# Nanobody designs against a Deinococcus alpha/beta fold hydrolase

The target, an alpha/beta fold hydrolase from Deinococcus: MQPGKRSTTLLAGLTLSLLGTALAGGSTDTVGAQEGFLDVNGARIHYVSVGQGTPMLLLHGYPLSGELFSRNRAALAAAGYRVITIDHRGYGQSVAPASDPGSLQTYASDALAVMDQLKVPKAIIGGMSMGGPIVFEMYRTAPQRFMGMILIDTIA

The starting nanobody, numbered sequentially along its chain: QVQLVETGGGLVQAGGSLRLSCAASGRSISMLVVAWFRQAPGTEREFVALILPDGSTEYADSVKGRFVISRDNDKNMAYLQMNSLKSEDTAIYYCGASSIFLPDLFADASSWQYWGQGTQVTVSS

Here is the predicted structure of the unmutated complex.
Amino acid sequence: MQPGKRSTTLLAGLTLSLLGTALAGGSTDTVGAQEGFLDVNGARIHYVSVGQGTPMLLLHGYPLSGELFSRNRAALAAAGYRVITIDHRGYGQSVAPASDPGSLQTYASDALAVMDQLKVPKAIIGGMSMGGPIVFEMYRTAPQRFMGMILIDTIA
Amino acid sequence: QVQLVETGGGLVQAGGSLRLSCAASGRSISMLVVAWFRQAPGTEREFVALILPDGSTEYADSVKGRFVISRDNDKNMAYLQMNSLKSEDTAIYYCGASSIFLPDLFADASSWQYWGQGTQVTVSS
């Protein structure tokens, strides 16, 4: 189900949620959490998906993992988003092939391939800190996959 | 919270040039999309140009080839170089910024989070 062509209302709500409710949640577990591994581009990529609704992909920066967003996934899911985080190849629980340990281009290609495998043709895509350049590379190569772009300087 | 202050406006003859500056404070613009909008009397704020943190740009058709937006993240500045100015470029120019970029809605002023106070550009014929 798609709530409409315009994402402005949902993104405005997201902005307020991040600013006003960046609460330290208790448990990182949330109802409806889905976790697994996907084989993309020769790498094995760990992902977490929480919630239903408008898809949102959040990308961590160096040298972290998708667990950077663990306290935010539940709040954003409650706001009506399907929040997807990944560990870039070679980070967190993800494994890079020896032949291609990673690059900005590779991280971007992996993220797009994860979207494909999760059947997410379009999403709000955000990146924190050095995750931002990965988002820019994704936008440069596949702008049609973006409902919106969120650039996160810090998470409170 | 980021504060934006525009400078560089003024009176210029048609065909001339001006360079507008947007000074940001309170936070770095390195993770913000920066834009210029303008507003002539009796009209709504209209999109002029934007620049993403990686340097990618978009321009309104009316200014393509004449205006150049740029940014200097180290100095926390953005700029609008305006060349071959025309009387229809007369307006108050506003610097805007946002941590959210909406590809289908960037020309809508309501999709931008932060605004400066504006600087007047007047092009005499």
């Amino acid at each position: 189900m798609q709530p409409g062509k315009r994402s402005t209302t949902l993104l405005a709500g997201l902005t307020l949620s991040l600013l006003g409710t960046a609460l330290a949640g208790g448990s990182t577990d949330t109802v409806g959490a889905q976790e697994g591994f996907l084989d993309v581009n020769g790498a094995r990529i760990h992902y977490v998906s929480v919630g239903q609704g408008t898809p949102m992909l959040l990308l961590h920066g160096y040298p972290l993992s998708g667990e950077l967003f663990s306290r935010n996934r539940a709040a954003l899911a409650a706001a009506g988003y399907r929040v997807i985080t990944i560990d870039h190849r070679g980070y967190g629980q993800s494994v890079a092939p020896a032949s291609d340990p990673g690059s900005l281009q590779t991280y971007a290609s992996d993220a797009l391939a994860v979207m494909d495998q999760l059947k997410v043709p379009k999403a709000i895509i955000g990146g924190m800190s050095m995750g931002g350049p990965i988002v820019f590379e994704m936008y440069r190569t596949a702008p049609q996959r973006f409902m919106g772009m969120i650039l996160i300087d810090t998470i409170a | 919270q980021v504060q934006l202050v525009e400078t560089g406006g003024g009176l210029v003859q048609a065909g001339g040039s001006l360079r507008l500056s947007c000074a940001a404070s309170g936070r770095s613009i390195s993770m913000l999309v920066v834009a210029w909008f303008r507003q002539a009397p009796g009209t709504e704020r209209e999109f002029v140009a934007l620049i993403l943190p990686d340097g990618s740009t978009e321009y309104a058709d009316s200014v393509k080839g004449r205006f150049v937006i740029s940014r200097d993240n180290d100095k926390n500045m953005a700029y609008l170089q305006m060349n071959s100015l025309k009387s229809e470029d007369t307006a108050i120019y506003y610097c805007g910024a946002s941590s959210i970029f909406l590809p289908d809605l960037f020309a809508d002023a309501s999709s931008w989070q932060y605004w400066g106070q504006g600087t007047q550009v007047t092009v005499s014929s």

Every structure and binding outcome here is a computed prediction, and none has been measured.

## P103D

Binder P103, in CDR3, rests against the target's helix residue Y139. Is predicted binding preserved, improved or reduced following P103D?

Greatly reduced, and the starting design remains the incumbent. The variant has no reliable pose from which to read contacts. Aspartate may be costly because it brings a charge to an aromatic surface while removing proline's restraint on the loop.

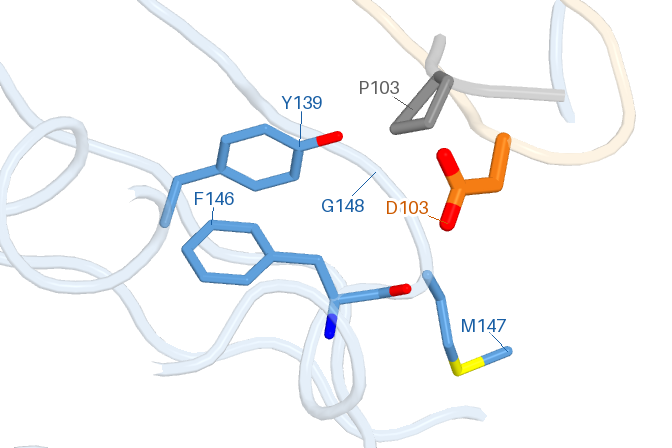
Binder mutation P103D near target Y139, F146, M147 and G148, with the old side chain gray, the new one orange and target residues blue. These views use one predicted model apiece and draw its polar contacts as dashes; the discussion ignores those that don't recur across predictions.

## L52I, F101A and L105K

Binder L52 (CDR2) and F101 (CDR3) both lie against target Y139 and M149, and F101 also forms a backbone hydrogen bond with M149. Binder L105 grazes target T8. Suppose L52I, F101A and L105K were introduced together. What would happen to binding?

It is predicted to weaken sharply, so none is kept. No dependable complex emerges. Losing the phenyl ring from a hydrophobic patch is a plausible cause, but the three effects cannot be separated.

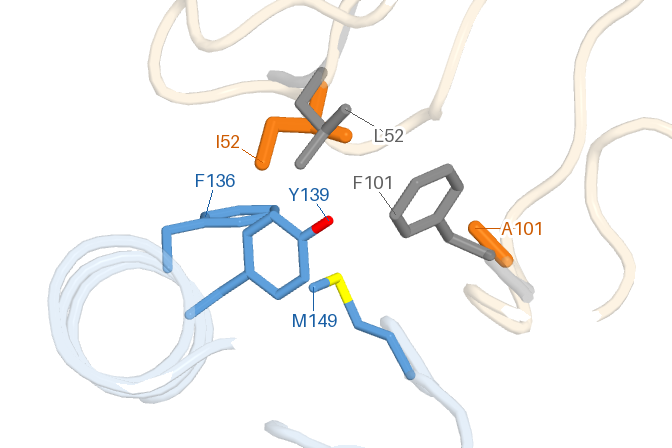
F101A and L52I beside target F136, Y139 and M149.

## V33M and I100E

Binder V33, in CDR1, only brushes target L151, while I100 in CDR3 sits against target L11 and T15. Which direction does predicted binding move with V33M and I100E?

Steeply downward, and both are discarded. The binder's placement becomes uncertain. Glutamate would bring a charge up against a leucine, and the longer methionine might crowd its surroundings; either could be responsible.

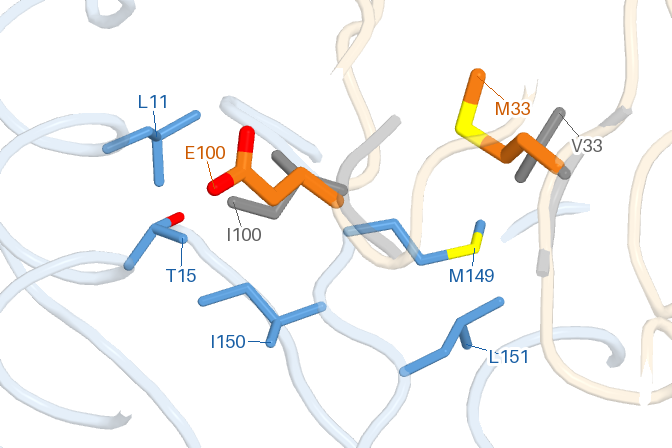
I100E and V33M overlaid on the earlier pose, with target L11, T15, M149, I150 and L151.

## M31L, P53F and S99N

These binder positions gather around the target's strand residue L151. M31 (CDR1) contacts it and S129, P53 (CDR2) contacts it and F136, and S99 (CDR3) pairs with it backbone to backbone. Relative to the incumbent, is the M31L, P53F, S99N variant modelled as a tighter or a looser binder?

Far looser, so the incumbent stands. With no trustworthy pose, the cause is open. A bulky phenylalanine in place of compact proline could disrupt the fit, as could either accompanying mutation.

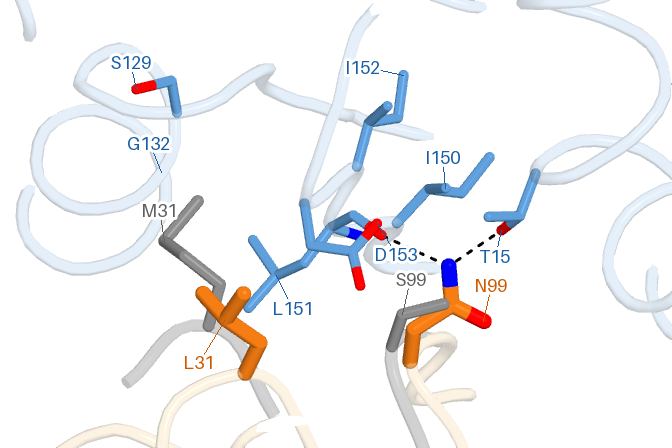
M31L and S99N among target T15, S129, G132 and I150 through D153.

## F101H and L105Q

Binder F101 meets target Y139 and M149 and hydrogen-bonds to the M149 backbone, whereas L105 makes only glancing contact with target T8. Honestly, are F101H and L105Q bad news for binding?

Yes, predicted binding suffers badly, and the pair is dropped. The model finds no convincing arrangement. Histidine keeps a ring but is smaller and more polar, which may suit this greasy patch poorly, though it is not tested alone.

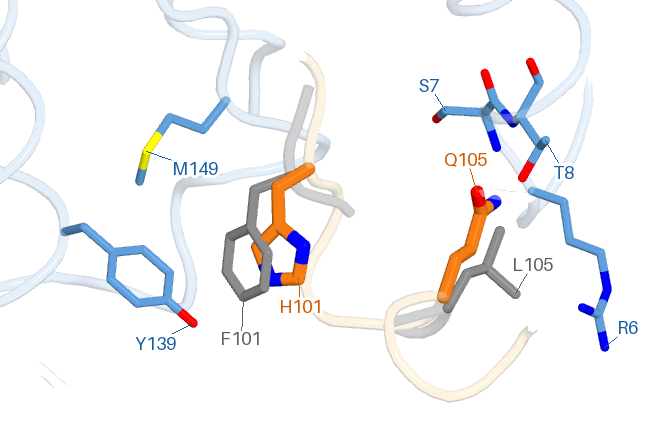
F101H and L105Q overlaid on the earlier pose, with target R6, S7, T8, Y139 and M149.

## L52N

Binder L52 nestles against Y139 on a target helix and M149 on a target strand. Does L52N preserve, improve or reduce computed binding?

It reduces it severely, and leucine stays. The variant cannot be placed with confidence. Asparagine is close to leucine in size, so the likely problem is a polar amide where the target offers mostly nonpolar surface.

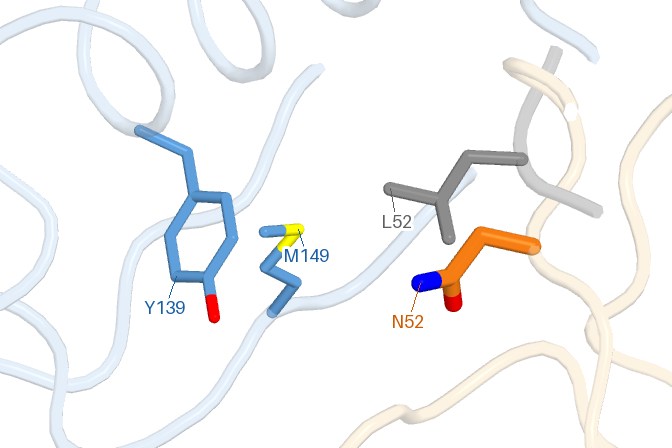
L52N next to target Y139 and M149.

## D54M

Binder D54, in CDR2, lies against the target's helix residue F136. Suppose it became methionine. What would binding be expected to do?

It would likely improve, and D54M becomes the incumbent. M54 keeps the F136 contact and also reaches target Y139. A long, flexible, nonpolar side chain probably suits these aromatic rings better than a carboxylate, which is costly to shield from water.

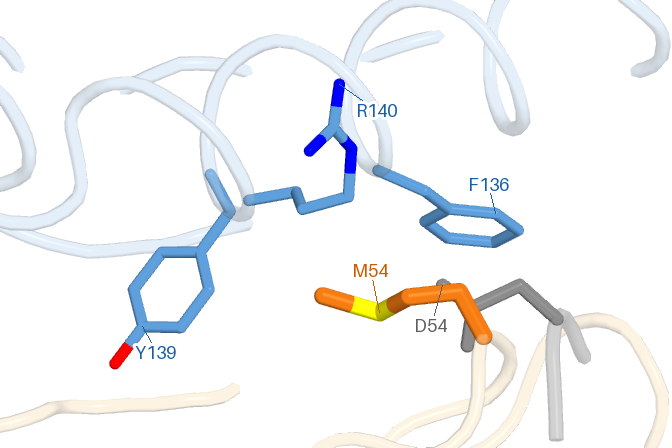
D54M alongside target F136, Y139 and R140.

## M31I and F101G

In the incumbent, binder M31 touches target S129, G132 and L151. Binder F101 still contacts Y139 and M149, with its backbone bond to the latter. Which way does modelled binding go with M31I and F101G?

Far downward, and neither is retained. No credible pose results. Glycine removes the ring and loosens a backbone that pairs with the target's strand, which could explain the loss, although isoleucine at 31 may contribute.

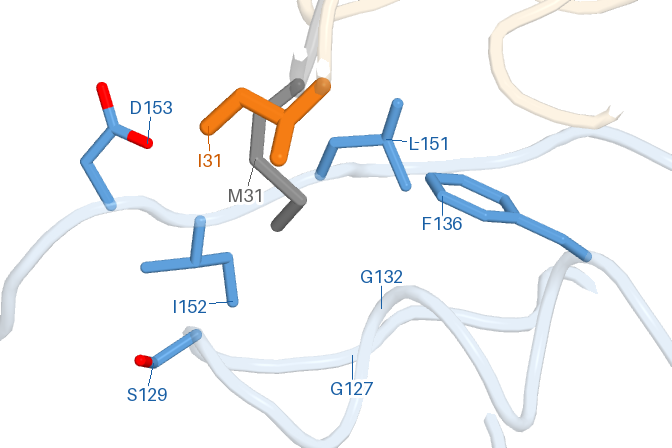
M31I overlaid on the earlier pose, with target G127, S129, G132, F136, L151, I152 and D153.

## A109V

Binder A109, in CDR3, has no persistent contact with the target. Compared with the incumbent, is the A109V variant predicted to bind more tightly or more loosely?

Neither; predicted affinity is about the same, and alanine stays. Valine also makes no lasting contact, which probably explains the tolerance. Neighboring binder S110 gains a hydrogen bond to target T8 without evident benefit.

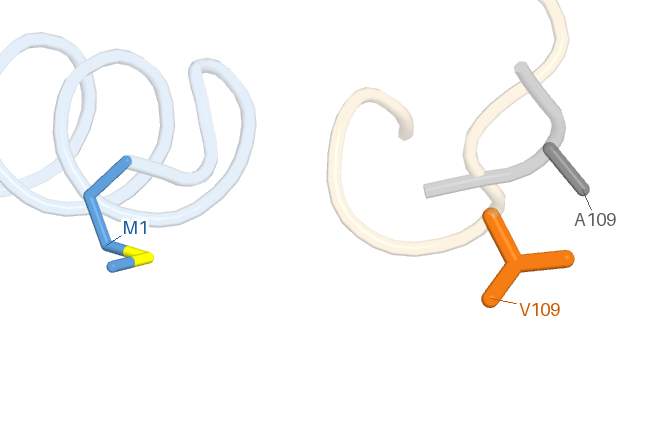
A109V shown with target M1.

## I100V

Binder I100 leans on the target's helix residue L11. Is I100V bad news for binding, then?

No, the prediction is roughly neutral, and the incumbent keeps isoleucine. V100 still touches L11. Both side chains are nonpolar and beta-branched, so isoleucine's extra carbon appears dispensable.

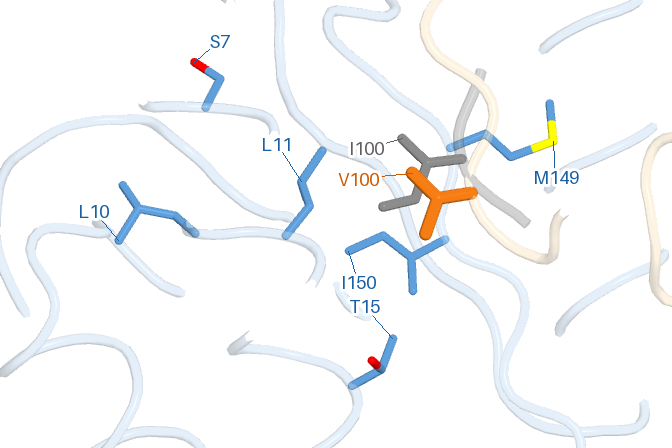
I100V among target S7, L10, L11, T15, M149 and I150.

## M54V and W112H

Binder M54 spans target F136 and Y139, while W112 in CDR3 makes no consistent target contact. Following M54V and W112H, is predicted binding preserved, improved or reduced?

Heavily reduced, so both are rejected. The complex no longer takes a well-defined pose. Valine may be too short to span the two rings, or tryptophan may support the shape of CDR3 from within the binder; this design cannot tell which.

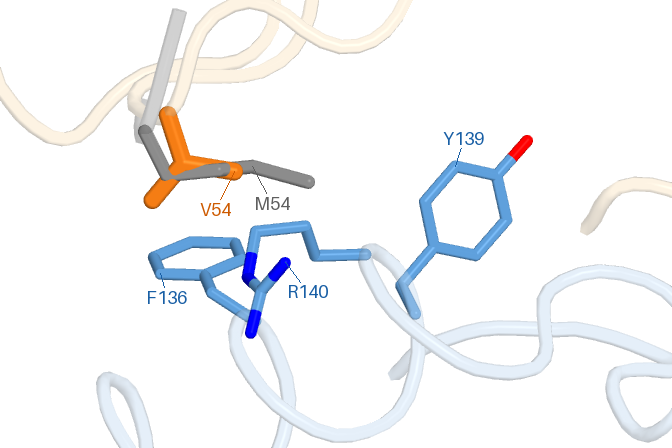
M54V beside target F136, Y139 and R140.

## L52I

In the incumbent, binder L52 rests on target Y139. Suppose L52I were introduced by itself. What would happen to binding in the model?

It would probably weaken, and leucine is retained. I52 touches target F136 and M149 as well as Y139, and binder S56 picks up Y139, while binder M54 trades Y139 for P133. The broader contacts do not explain the decline. Branching closer to the backbone may shift CDR2 and pull M54 from a better position.

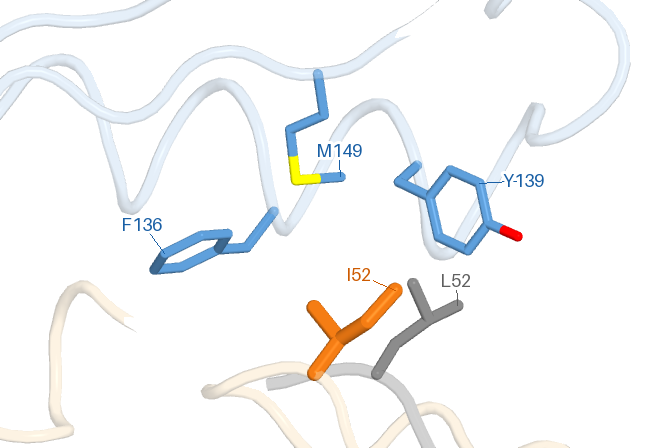
L52I with target F136, Y139 and M149.

## R27K

Binder R27, in CDR1, forms a salt bridge with the target's loop residue D153. In which direction does R27K move computed binding?

Downward, so arginine stays. K27 scarcely reaches D153, and binder M31 loses contact with target G132. The charge is unchanged, which suggests that arginine's greater reach and forked guanidinium group are what hold the carboxylate.

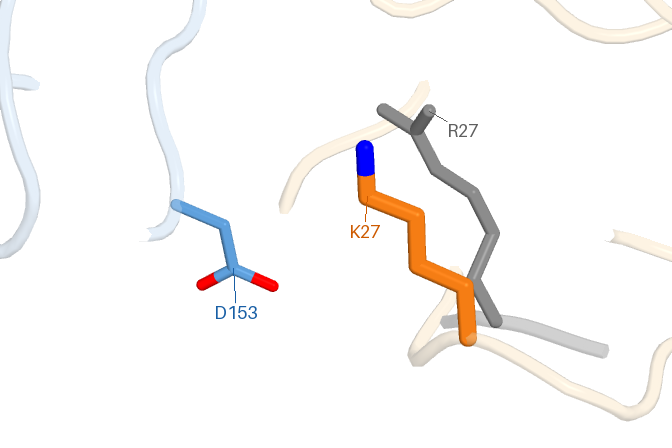
R27K and target D153.

## L105E and S111T

Binder L105 and S111, both in CDR3, each just skim target R6 in the incumbent. Is the L105E, S111T variant expected to be a tighter or a looser binder?

Tighter, and it becomes the incumbent, with M54 carried along. E105 lies against target G4 and hydrogen-bonds to T8, while T111 also settles against T8. This polar stretch near the target's N-terminus may favor hydrogen-bonding partners, although neither mutation can take sole credit.

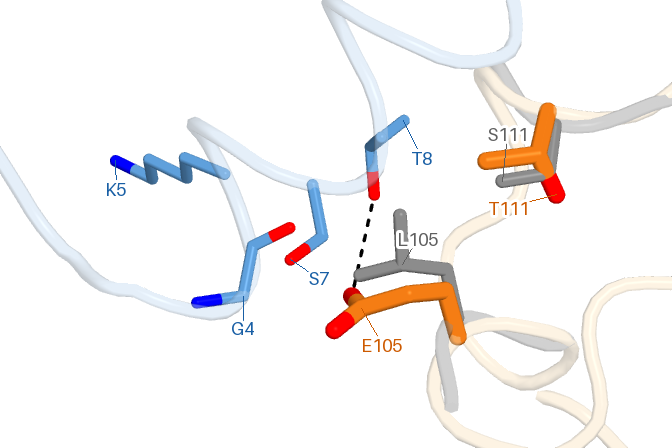
L105E and S111T with target G4, K5, S7 and T8, the old binder overlaid on the new pose.

## P103N, E105Q and T111A

Binder P103 now touches target M147, E105 contacts G4 and hydrogen-bonds to T8, and T111 rests against T8. Frankly, do P103N, E105Q and T111A spell trouble for binding?

No, predicted binding rises, and all three are carried forward. N103 keeps the M147 contact, pairs with its backbone and hydrogen-bonds to the backbone of target F146. Q105 lies along target K5 and bonds to the R6 backbone, while A111 bonds to T8 through its own backbone. Binder I100 gains target I150 and binder L102 gains I124, though F101 loses Y139.

Unlike proline, asparagine has a backbone NH, which may extend the pairing along the target's strand. Aspartate has one too and fared poorly in the starting design, so the neutral amide or the altered surroundings may matter. The gain belongs to the three mutations together. Q105 also appeared in the poorly performing F101H design, which casts more suspicion on that histidine.

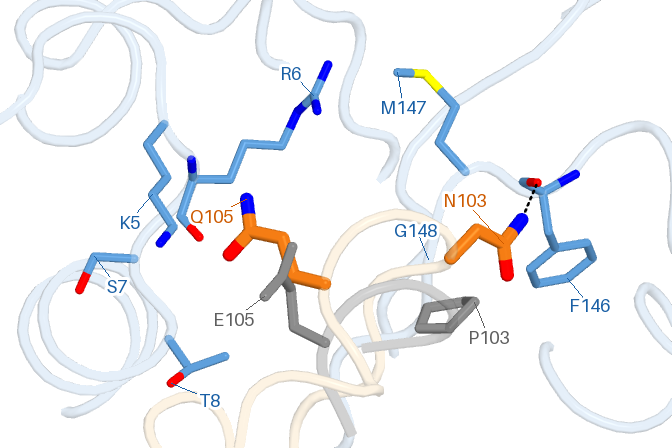
E105Q and P103N with target K5 through T8 and F146 through G148.

## The best design and what the target favors

The best design carries D54M, P103N, L105Q and S111A relative to the start. It has a confidently modelled interface and is predicted to bind far better.

Its sequence: QVQLVETGGGLVQAGGSLRLSCAASGRSISMLVVAWFRQAPGTEREFVALILPMGSTEYADSVKGRFVISRDNDKNMAYLQMNSLKSEDTAIYYCGASSIFLNDQFADASAWQYWGQGTQVTVSS

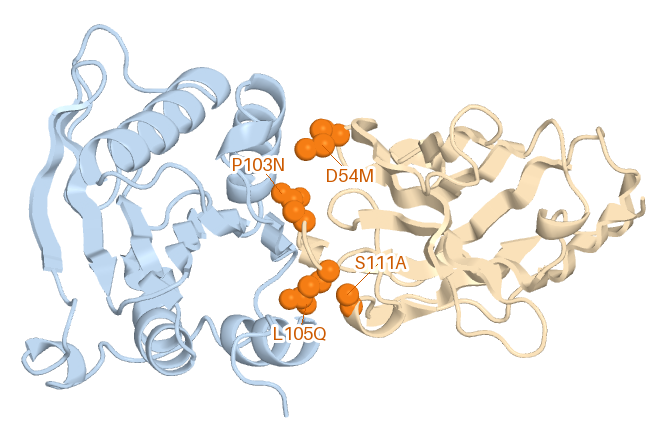
The whole final complex, with the target pale blue, the binder pale orange and side chains that differ from the start as orange spheres.

The predictions favor a CDR3 that runs along the target's backbone, with binder S99, F101 and N103 bonding to target L151, M149 and M147. Nonpolar side chains flank this pairing: isoleucine or valine at 100 and leucine at 102 against target L11, and phenylalanine at 101 against M149. Every design replacing F101 fares badly, though always with other mutations present.

The target's F136, Y139 and L151 appear to want hydrophobic cover from binder M31, L52, P53 and M54. Shape matters here, since leucine at 52 is predicted to outperform isoleucine. At the edges, the models favor arginine at 27 for target D153, and Q105 with A111 along target K5 through T8. Position 109 accepts alanine or valine.

The predictions argue against asparagine at 52, aspartate at 54 or 103, and lysine at 27. Combined mutations also suggest caution about a charge at 100, a bulky ring at 53, a short side chain at 54, and smaller or more polar residues at 101.